A binder for this site must cover exposed hydrophobic side chains while accommodating the charged residues and loop backbone around them. The target is an SRPBCC domain-containing protein from Evansella, possibly a single domain of it, and the binder is a helical miniprotein of 77 residues.

Target sequence: MSDQPFVYEVYINAAPEELWRAMTDGEYTKKVVGAREYRSEWKTGATIESWMENGNIDGRGKILKIEPPELLVYNWNDIHLGDELEPSVITYKIEKTDSENVVKLTVTHENLLGRNTEFWPIVISDIKSYMETGKSMFGQPGSNFG

Starting binder: SKMTKKEIKETKDFARSVLANPDDPDQKKLKKVMYRYVKENMGLTEKQTDAKVDFAANDPRSMKVMLLMILTRLSKQ

This is the structural model for those sequences.
């Protein structure tokens, strides 16, 4: 059934505040999250937008709940698909573990309505690579993928 | 309609070649490969599928992510 949420858990060698910054600070999100600068006032009710390097917006939503550095819940639509779908809901949860420099990141994606979720492991792996090595899996612009 | 083994190999080879040299891919072939993937896996209308493919084929990071998704899907069979 397409009404089940997508859930993906990963452990990342990072402090919670470092991972939070990588996921919410536009200077850092453009390095890891699909080369997108996420812009928001980062408060409940605020708009959240993903900005491309060419100055266009490719996604928009609203923050439903935010508790730095542990929880972000926002609804979301890809602008390029039109406005016909109800927004999906994305949750990032960051939890400390018993290991001082390891956190658990849980991404939940709900109200999918046919949206593909296969990109999540790729994007989350890219975030993990950046946090642990200082480098995106895709490297610098123009890097070969081989 | 299912891809033949030949079609799968050709699609995987094309995706790998673009990922290895992403600067100037064959746009017609790229969009054809992406269209099939999006249509079969995302439950979108034709208009939405066209829009998503057009965007992904012309945005370098989205292109790389979608090609990796395609490779992953075709490797699982």
């Amino acid at each position: 059934m397409s009404d089940q949420p997508f859930v993906y858990e990963v452990y990342i060698n990072a402090a919670p505040e470092e991972l939070w910054r990588a996921m919410t600070d536009g200077e850092y999100t453009k390095k890891v999250v699909g080369a997108r600068e996420y812009r928001s006032e980062w408060k409940t009710g605020a708009t959240i937008e993903s900005w491309m390097e060419n100055g266009n917006i490719d996604g928009r939503g609203k923050i439903l709940k935010i508790e730095p550095p542990e929880l972000l819940v926002y609804n979301w639509n890809d602008i390029h698909l039109g406005d016909e779908l109800e927004p999906s809901v994305i949750t990032y949860k960051i939890e400390k573990t018993d290991s001082e420099n390891v956190v658990k990141l849980t991404v939940t994606h709900e109200n999918l309505l046919g949206r593909n979720t296969e990109f999540w492991p790729i994007v989350i792996s890219d975030i993990k690579s950046y946090m642990e090595t200082g480098k995106s899996m895709f490297g610098q612009p123009g890097s070969n993928f081989g | 309609s299912k891809m033949t083994k030949k079609e799968i190999k050709e699609t995987k080879d094309f995706a790998r070649s673009v990922l290895a040299n992403p600067d100037d891919p064959d746009q017609k072939k790229l969009k054809k490969v992406m269209y099939r993937y999006v249509k079969e896996n995302m439950g979108l209308t034709e208009k939405q599928t066209d829009a998503k493919v057009d965007f992904a084929a012309n945005d370098p990071r989205s292109m790389k992510v979608m090609l990796l998704m395609i490779l992953t899907r075709l490797s699982k069979q």

All structures and outcomes here are model predictions, not experimental results. Each variant carries substitutions in the binder and is compared with the baseline, the best design up to that point.

## S62V + L68N

In binder helix 4, Ser62 hydrogen-bonds to target Arg36, and Leu68 rests on target Ile122 and Phe145. The variant is predicted to bind worse and is dropped. It has no reliable pose, but removing a hydroxyl and placing an amide on a hydrophobic patch could each be costly.

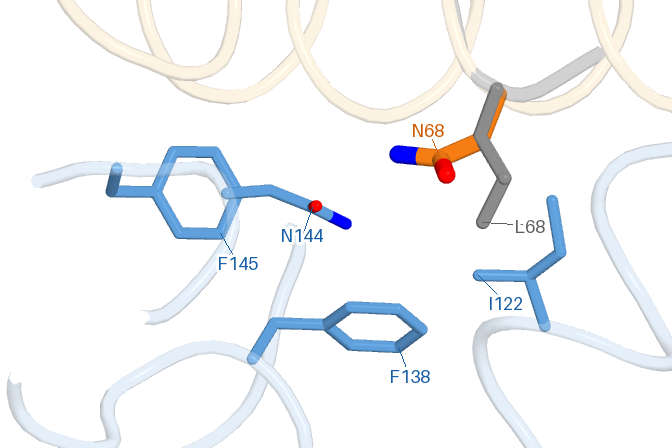
L68N near target Ile122, Phe138 and Phe145, with the old side chain gray, the new one orange and target residues blue. These views use one predicted model apiece and draw its polar contacts as dashes; the description keeps to bonds found in a majority of the models.

## K64L + M69F

Also in helix 4, Lys64 grazes target Phe138, while Met69 lies against target Glu118 and Phe119. Computed binding is weaker than the baseline's, so neither substitution is kept. The docking is uncertain; a rigid ring may not fit where flexible methionine does.

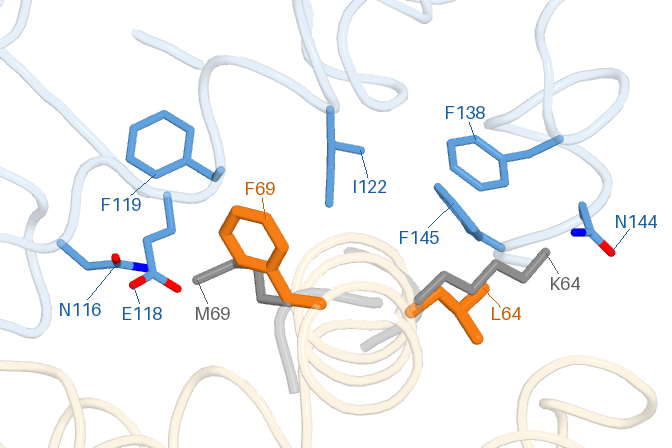
M69F and K64L near target Glu118, Phe119, Ile122 and Phe138.

## Y37F + L68I

Tyr37, in helix 2, hydrogen-bonds to target Asn116 and Glu118; Leu68 covers target Ile122 and Phe145. The variant is expected to keep the baseline's affinity and is not adopted. Phe37 only brushes Glu118, while Ile68 retains both partners and adds target Phe138. Either the hydroxyl matters little or the extra packing offsets its loss.

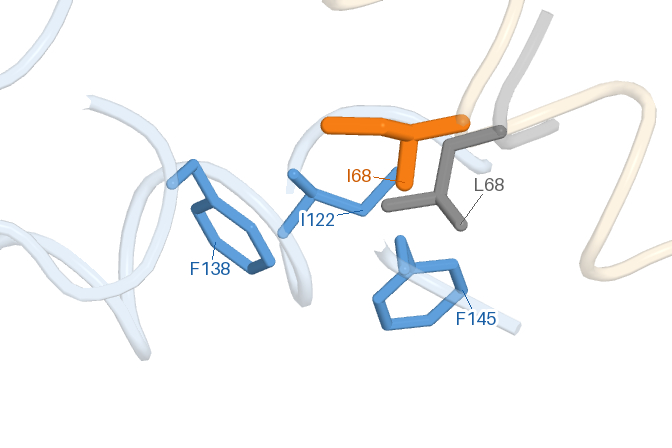
L68I beside target Ile122, Phe138 and Phe145.

## Q48H + L68Q

Gln48, in helix 3, lightly touches target Leu81, and Leu68 sits on target Ile122 and Phe145. The variant is predicted to bind far worse and is discarded. No dependable pose emerges. As with Asn68, a polar amide on the hydrophobic patch is suspect, though His48 may contribute.

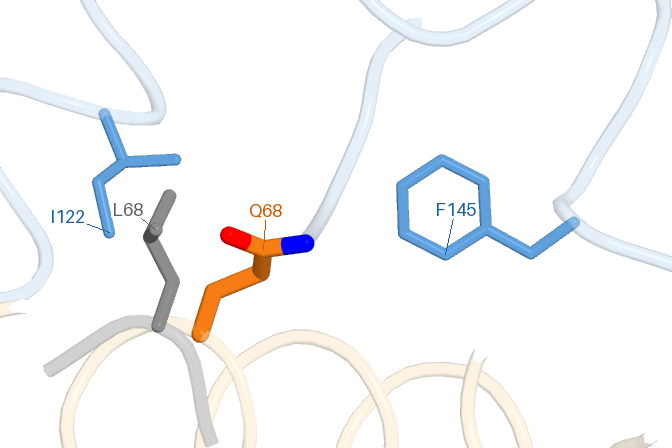
L68Q near target Ile122 and Phe145.

## L19P + K52R

Leu19, in helix 1, contacts target Phe145, and Lys52, in helix 3, forms a salt bridge with target Asp78. Modelled binding is about as strong as before, and the baseline stands. Pro19 has no stable partner, Arg52 just reaches target His80, and binder Leu44 leaves target Leu81. The lost contacts appear dispensable.

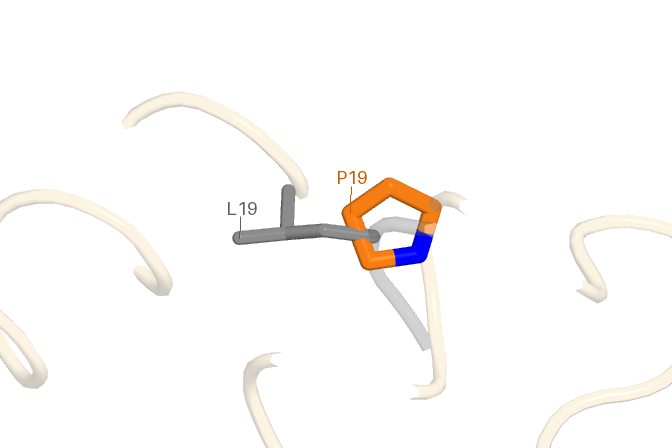
L19P, with the old binder laid onto the new pose and no target residue close enough to draw.

## K64L + L68F

Lys64 skims target Phe138, and Leu68 contacts target Ile122 and Phe145. Predicted affinity holds level, leaving the baseline unchanged. Phe68 covers Ile122 and Phe138 while Leu64 takes over Phe145, so the patch stays covered. Tolerance of Leu64 here points to M69F as the likelier problem in their earlier pairing.

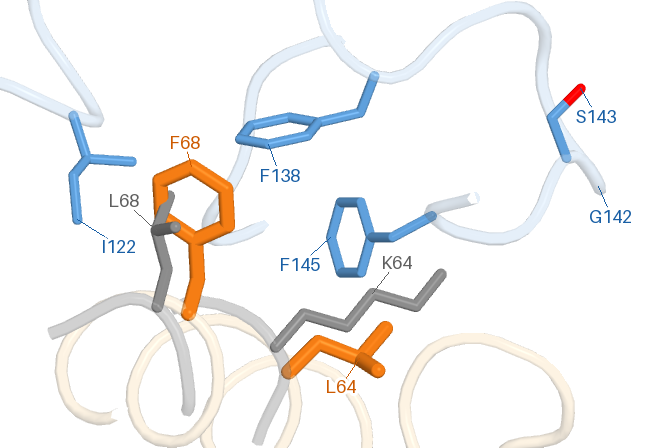
L68F and K64L beside target Ile122, Phe138 and Phe145.

## G43F + R73K

Gly43, in a binder loop, sits at the edge of contact with target Gly114; Arg73, in helix 4, pairs with target Glu118. The variant is predicted to bind about equally and is not kept. Phe43 lies against Gly114, but Lys73 loses the salt bridge. The effects may be small or may cancel.

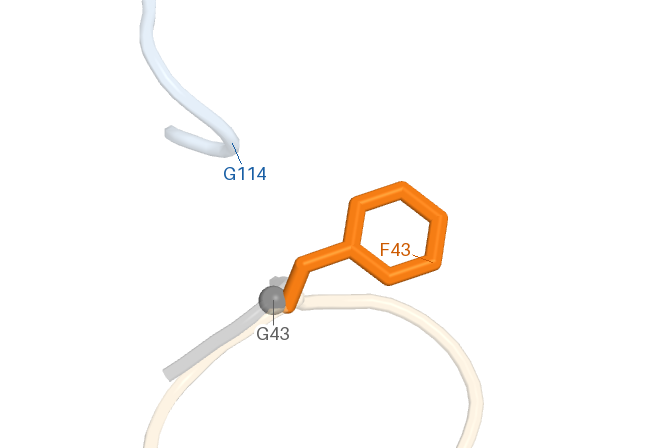
G43F beside target Gly114.

## R61Q + K76R

In helix 4, Arg61 rests on target Gly34, and Lys76 has no consistent partner. Computed binding is far stronger, and the variant becomes the baseline. Gln61 packs against target Gly34 and Ala35 and hydrogen-bonds to their backbone, while Arg76 forms a salt bridge with target Glu118.

Elsewhere, binder Gly43 gains a backbone-to-backbone hydrogen bond with target Gly114, Asp59 meets target Met52, and Lys64 meets target Val33. A neutral amide that can both donate and accept hydrogen bonds plausibly suits this loop near target Arg36, although neither substitution is tested alone.

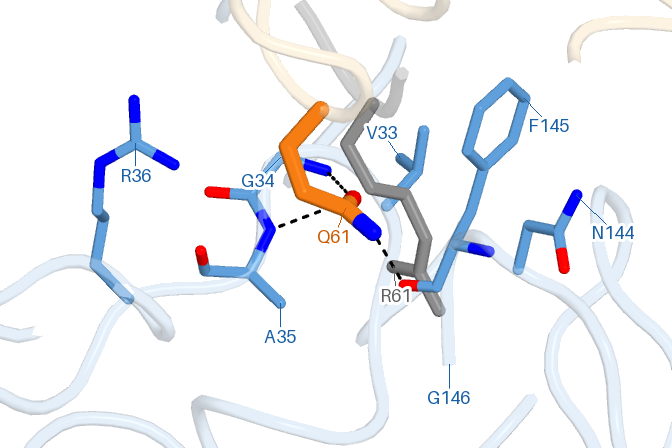
R61Q beside target Val33, Gly34, Ala35 and Arg36.

## N58G + M63K

Asn58, in helix 3, makes no lasting target contact, and Met63, in helix 4, touches target Phe145. The variant is expected to gain affinity and becomes the new baseline. Neither new residue holds a contact. Binder Met42 gains packing on target Arg115, while Lys64 loses packing on target Phe138 and Phe145. These changes do not clearly explain the gain.

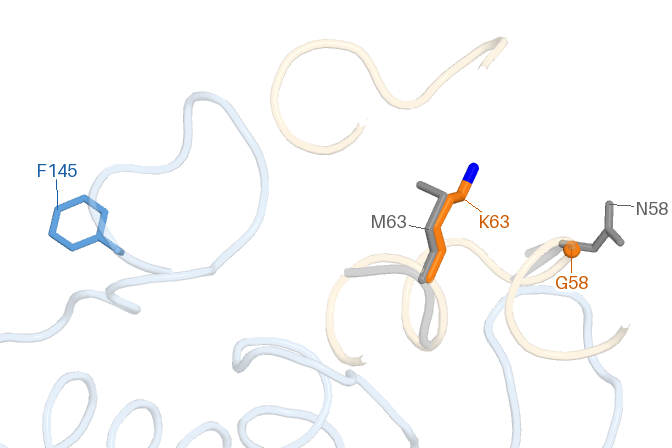
M63K and N58G, with target Phe145.

## D59W + S62Y

Asp59, in the loop before helix 4, forms a salt bridge with target Arg36 and touches target Met52; Ser62 also bonds to Arg36. The variant is predicted to bind far worse and is dropped. Trp59 lies on target Met52 and Asn54, and Tyr62 only grazes Arg36 and its surroundings. Binder Gly43 and Gln61 each lose a backbone bond, though Lys52 regains target Asp78. Aromatic bulk seems a poor replacement for the arginine's two polar partners.

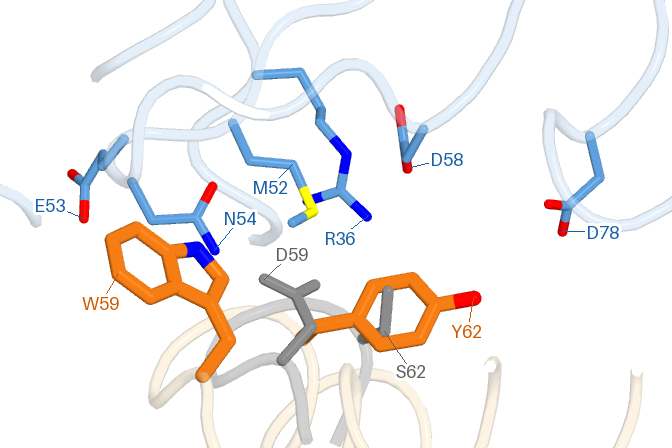
D59W and S62Y near target Arg36, Met52, Asn54, Asp58 and Asp78.

## Q61N + L68M

Gln61 bonds to the backbone of target Gly34 and Ala35, and Leu68 now covers target Ile122 and Phe138. Modelled binding is weaker, so the baseline stays. Asn61 touches only Gly34, without hydrogen bonds, suggesting that it is a methylene too short. Met68 keeps both partners and adds target Phe145, but binder Met69 loses Ile122, which may also matter.

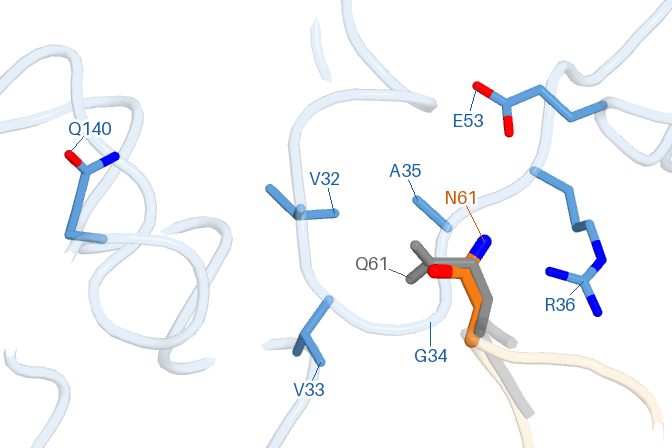
Q61N beside target Val33, Gly34 and Ala35.

## D50L + V65L

Asp50, in helix 3, has no regular partner, and Val65, in helix 4, contacts target Val33. Affinity is expected to stay about the same, and the variant is not adopted. Leu50 remains outside the interface, while Leu65 adds target Phe119, Ile122 and Val123. There appears to be room for leucine, without a net benefit in this pair.

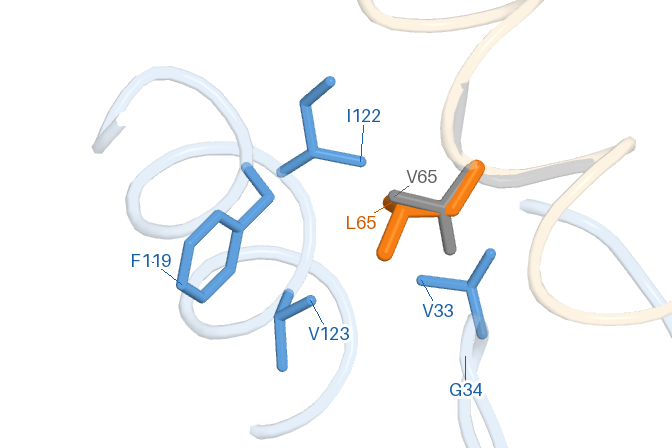
V65L among target Val33, Phe119, Ile122 and Val123.

## M42R + D59V

Met42, in the loop after helix 2, lies along target Arg115 and Asn116; Asp59 pairs with target Arg36. The variant is predicted to bind worse and is discarded. Arg42 barely reaches target Gly114, and Val59 touches target Met52 and Glu53 with no salt bridge. Binder Gly43 and Gln61 again lose a backbone bond each, despite new contacts from Leu19 and Asn41. Losing the acid is a likely cost, as is placing a positive charge near Arg115.

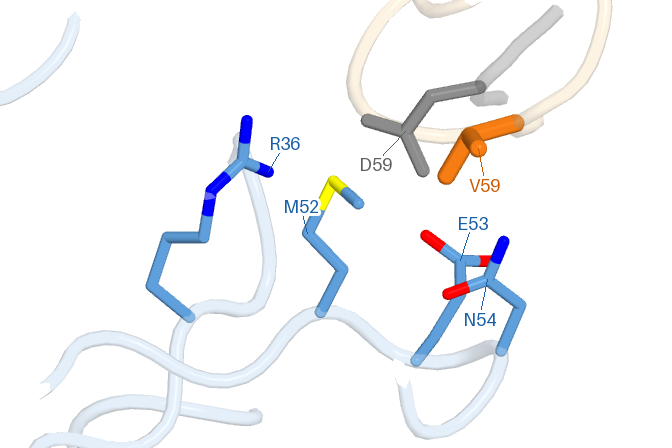
D59V near target Arg36, Met52 and Glu53.

## Y37F + Q61Y

Tyr37 bonds to target Asn116 and Glu118, and Gln61 to the backbone of target Gly34 and Ala35. Computed binding falls below the baseline's, and neither substitution is kept. The pose shifts: Tyr61 trades the backbone bonds for one to target Asp126, Phe37 scarcely touches Glu118, and binder Gly43 loses its bond to target Gly114. Because Y37F was tolerated earlier, Tyr61 is the likelier cause.

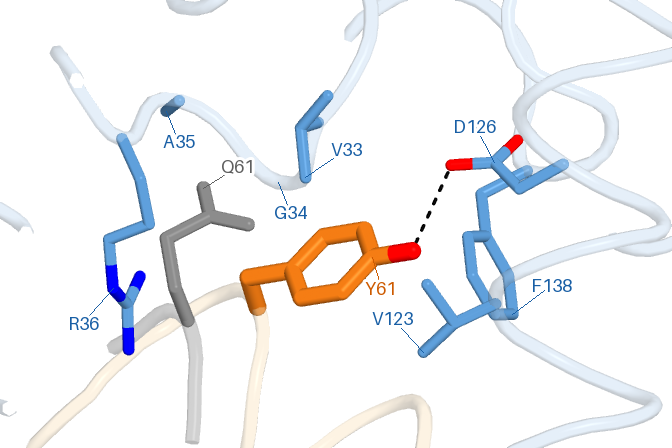
Q61Y near target Gly34, Asp126 and Phe138.

## A51S + M69F

Ala51, in helix 3, brushes target His80, while Met69 nestles against target Glu118, Phe119 and Ile122. The variant is predicted to lose much affinity and is dropped. Its placement is unreliable, as with the previous Phe69 variant. The repetition suggests that the ring fits poorly, although Ser51 is not ruled out.

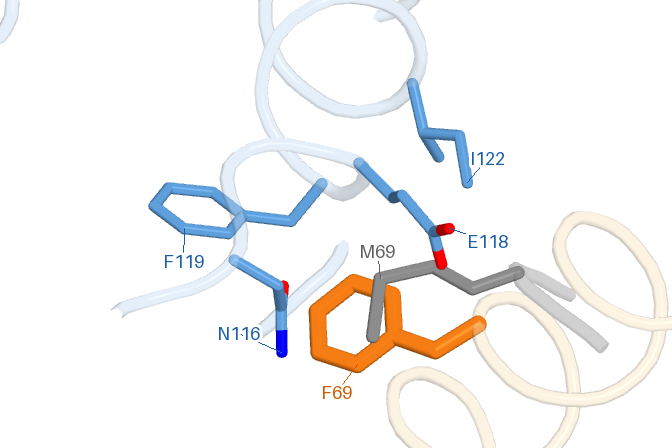
M69F near target Glu118, Phe119 and Ile122.

## Q61K + V65W

Gln61 holds the backbone of target Gly34 and Ala35, and Val65 rests on target Val33. The variant is predicted to bind far worse, so the baseline remains. No trustworthy pose is found. Lysine's side chain cannot accept hydrogen bonds, and tryptophan may overfill a space that accommodates leucine.

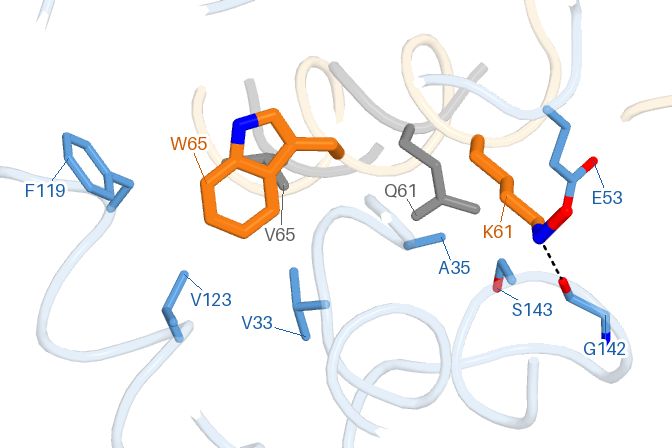
Q61K and V65W near target Val33, Ala35, Phe119 and Val123.

## Y37L + M69K

Tyr37 bonds to target Asn116 and Glu118, and Met69 contacts target Glu118, Phe119 and Ile122. Modelled binding is far weaker, and the variant is discarded. Leu37 disengages, while Lys69 keeps methionine's partners and adds a hydrogen bond to Asn116. A charge against hydrophobic side chains may cost more than that bond repays, and losing the ring at binder position 37 may add to the penalty.

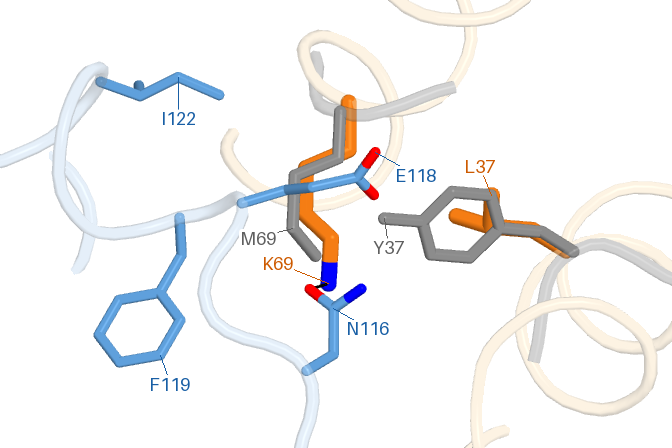
M69K and Y37L near target Asn116, Glu118, Phe119 and Ile122.

## K64R + R76K

Lys64 touches target Val33 and bonds to the backbone of target Phe138; Arg76 now only skirts target Glu118. The variant is expected to lose affinity and is not kept. Arg64 retains its contacts and adds a bond to the backbone of target Gly139, but Lys76 has no stable partner and binder Met42 leaves target Arg115. Arg76 may matter more than its light contact implies, though the contacts leave the cause unclear.

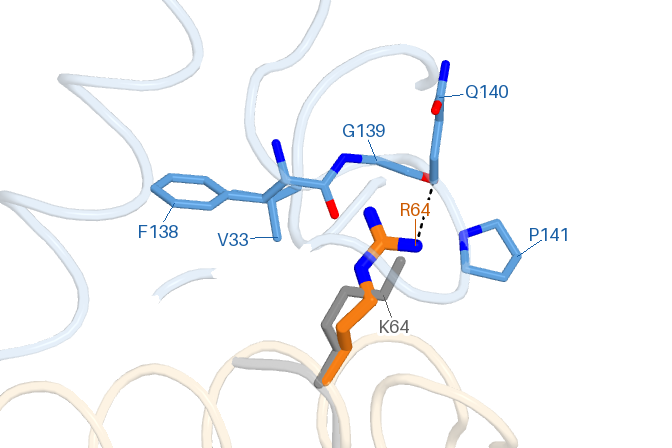
K64R beside target Val33, Phe138 and Gly139.

## The best design and what the target favors

The best design carries N58G + R61Q + M63K + K76R. It has a confidently modelled interface and is predicted to bind far better than the starting binder.

Final binder: SKMTKKEIKETKDFARSVLANPDDPDQKKLKKVMYRYVKENMGLTEKQTDAKVDFAAGDPQSKKVMLLMILTRLSRQ

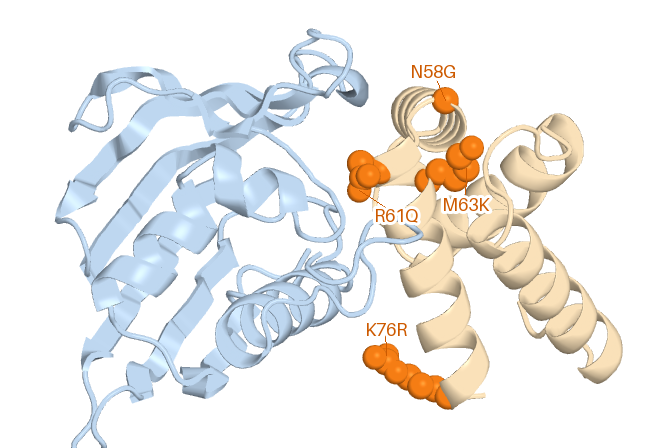
The final complex, with the target pale blue, the binder pale orange and side chains that differ from the start as orange spheres.

Because substitutions come in pairs, preferences at single positions are inferences. The predictions favor a hydrophobic face on binder helix 4: valine or leucine at 65 against target Val33; leucine, isoleucine or phenylalanine at 68 over target Ile122 and Phe138; and methionine at 69 against target Phe119 and Ile122.

Beside that face, they favor precisely placed polar groups: binder Gln61 for the backbone of target Gly34 and Ala35, and binder Asp59 and Ser62 for target Arg36. Binder Tyr37, Met42 and Gly43 engage the target loop from Gly114 to Glu118, with phenylalanine tolerated at 37 and 43. Binder Phe55, never varied, covers target Met52 and His80. Arg76, Gly58 and Lys63 are worth retaining, though their individual roles are unresolved.

The binder substitutions to avoid, by these predictions, are amides at 68, phenylalanine or lysine at 69, tryptophan at 65, replacement of Gln61, and loss of the polar partners of target Arg36. Additional contacts alone do not reliably improve predicted binding.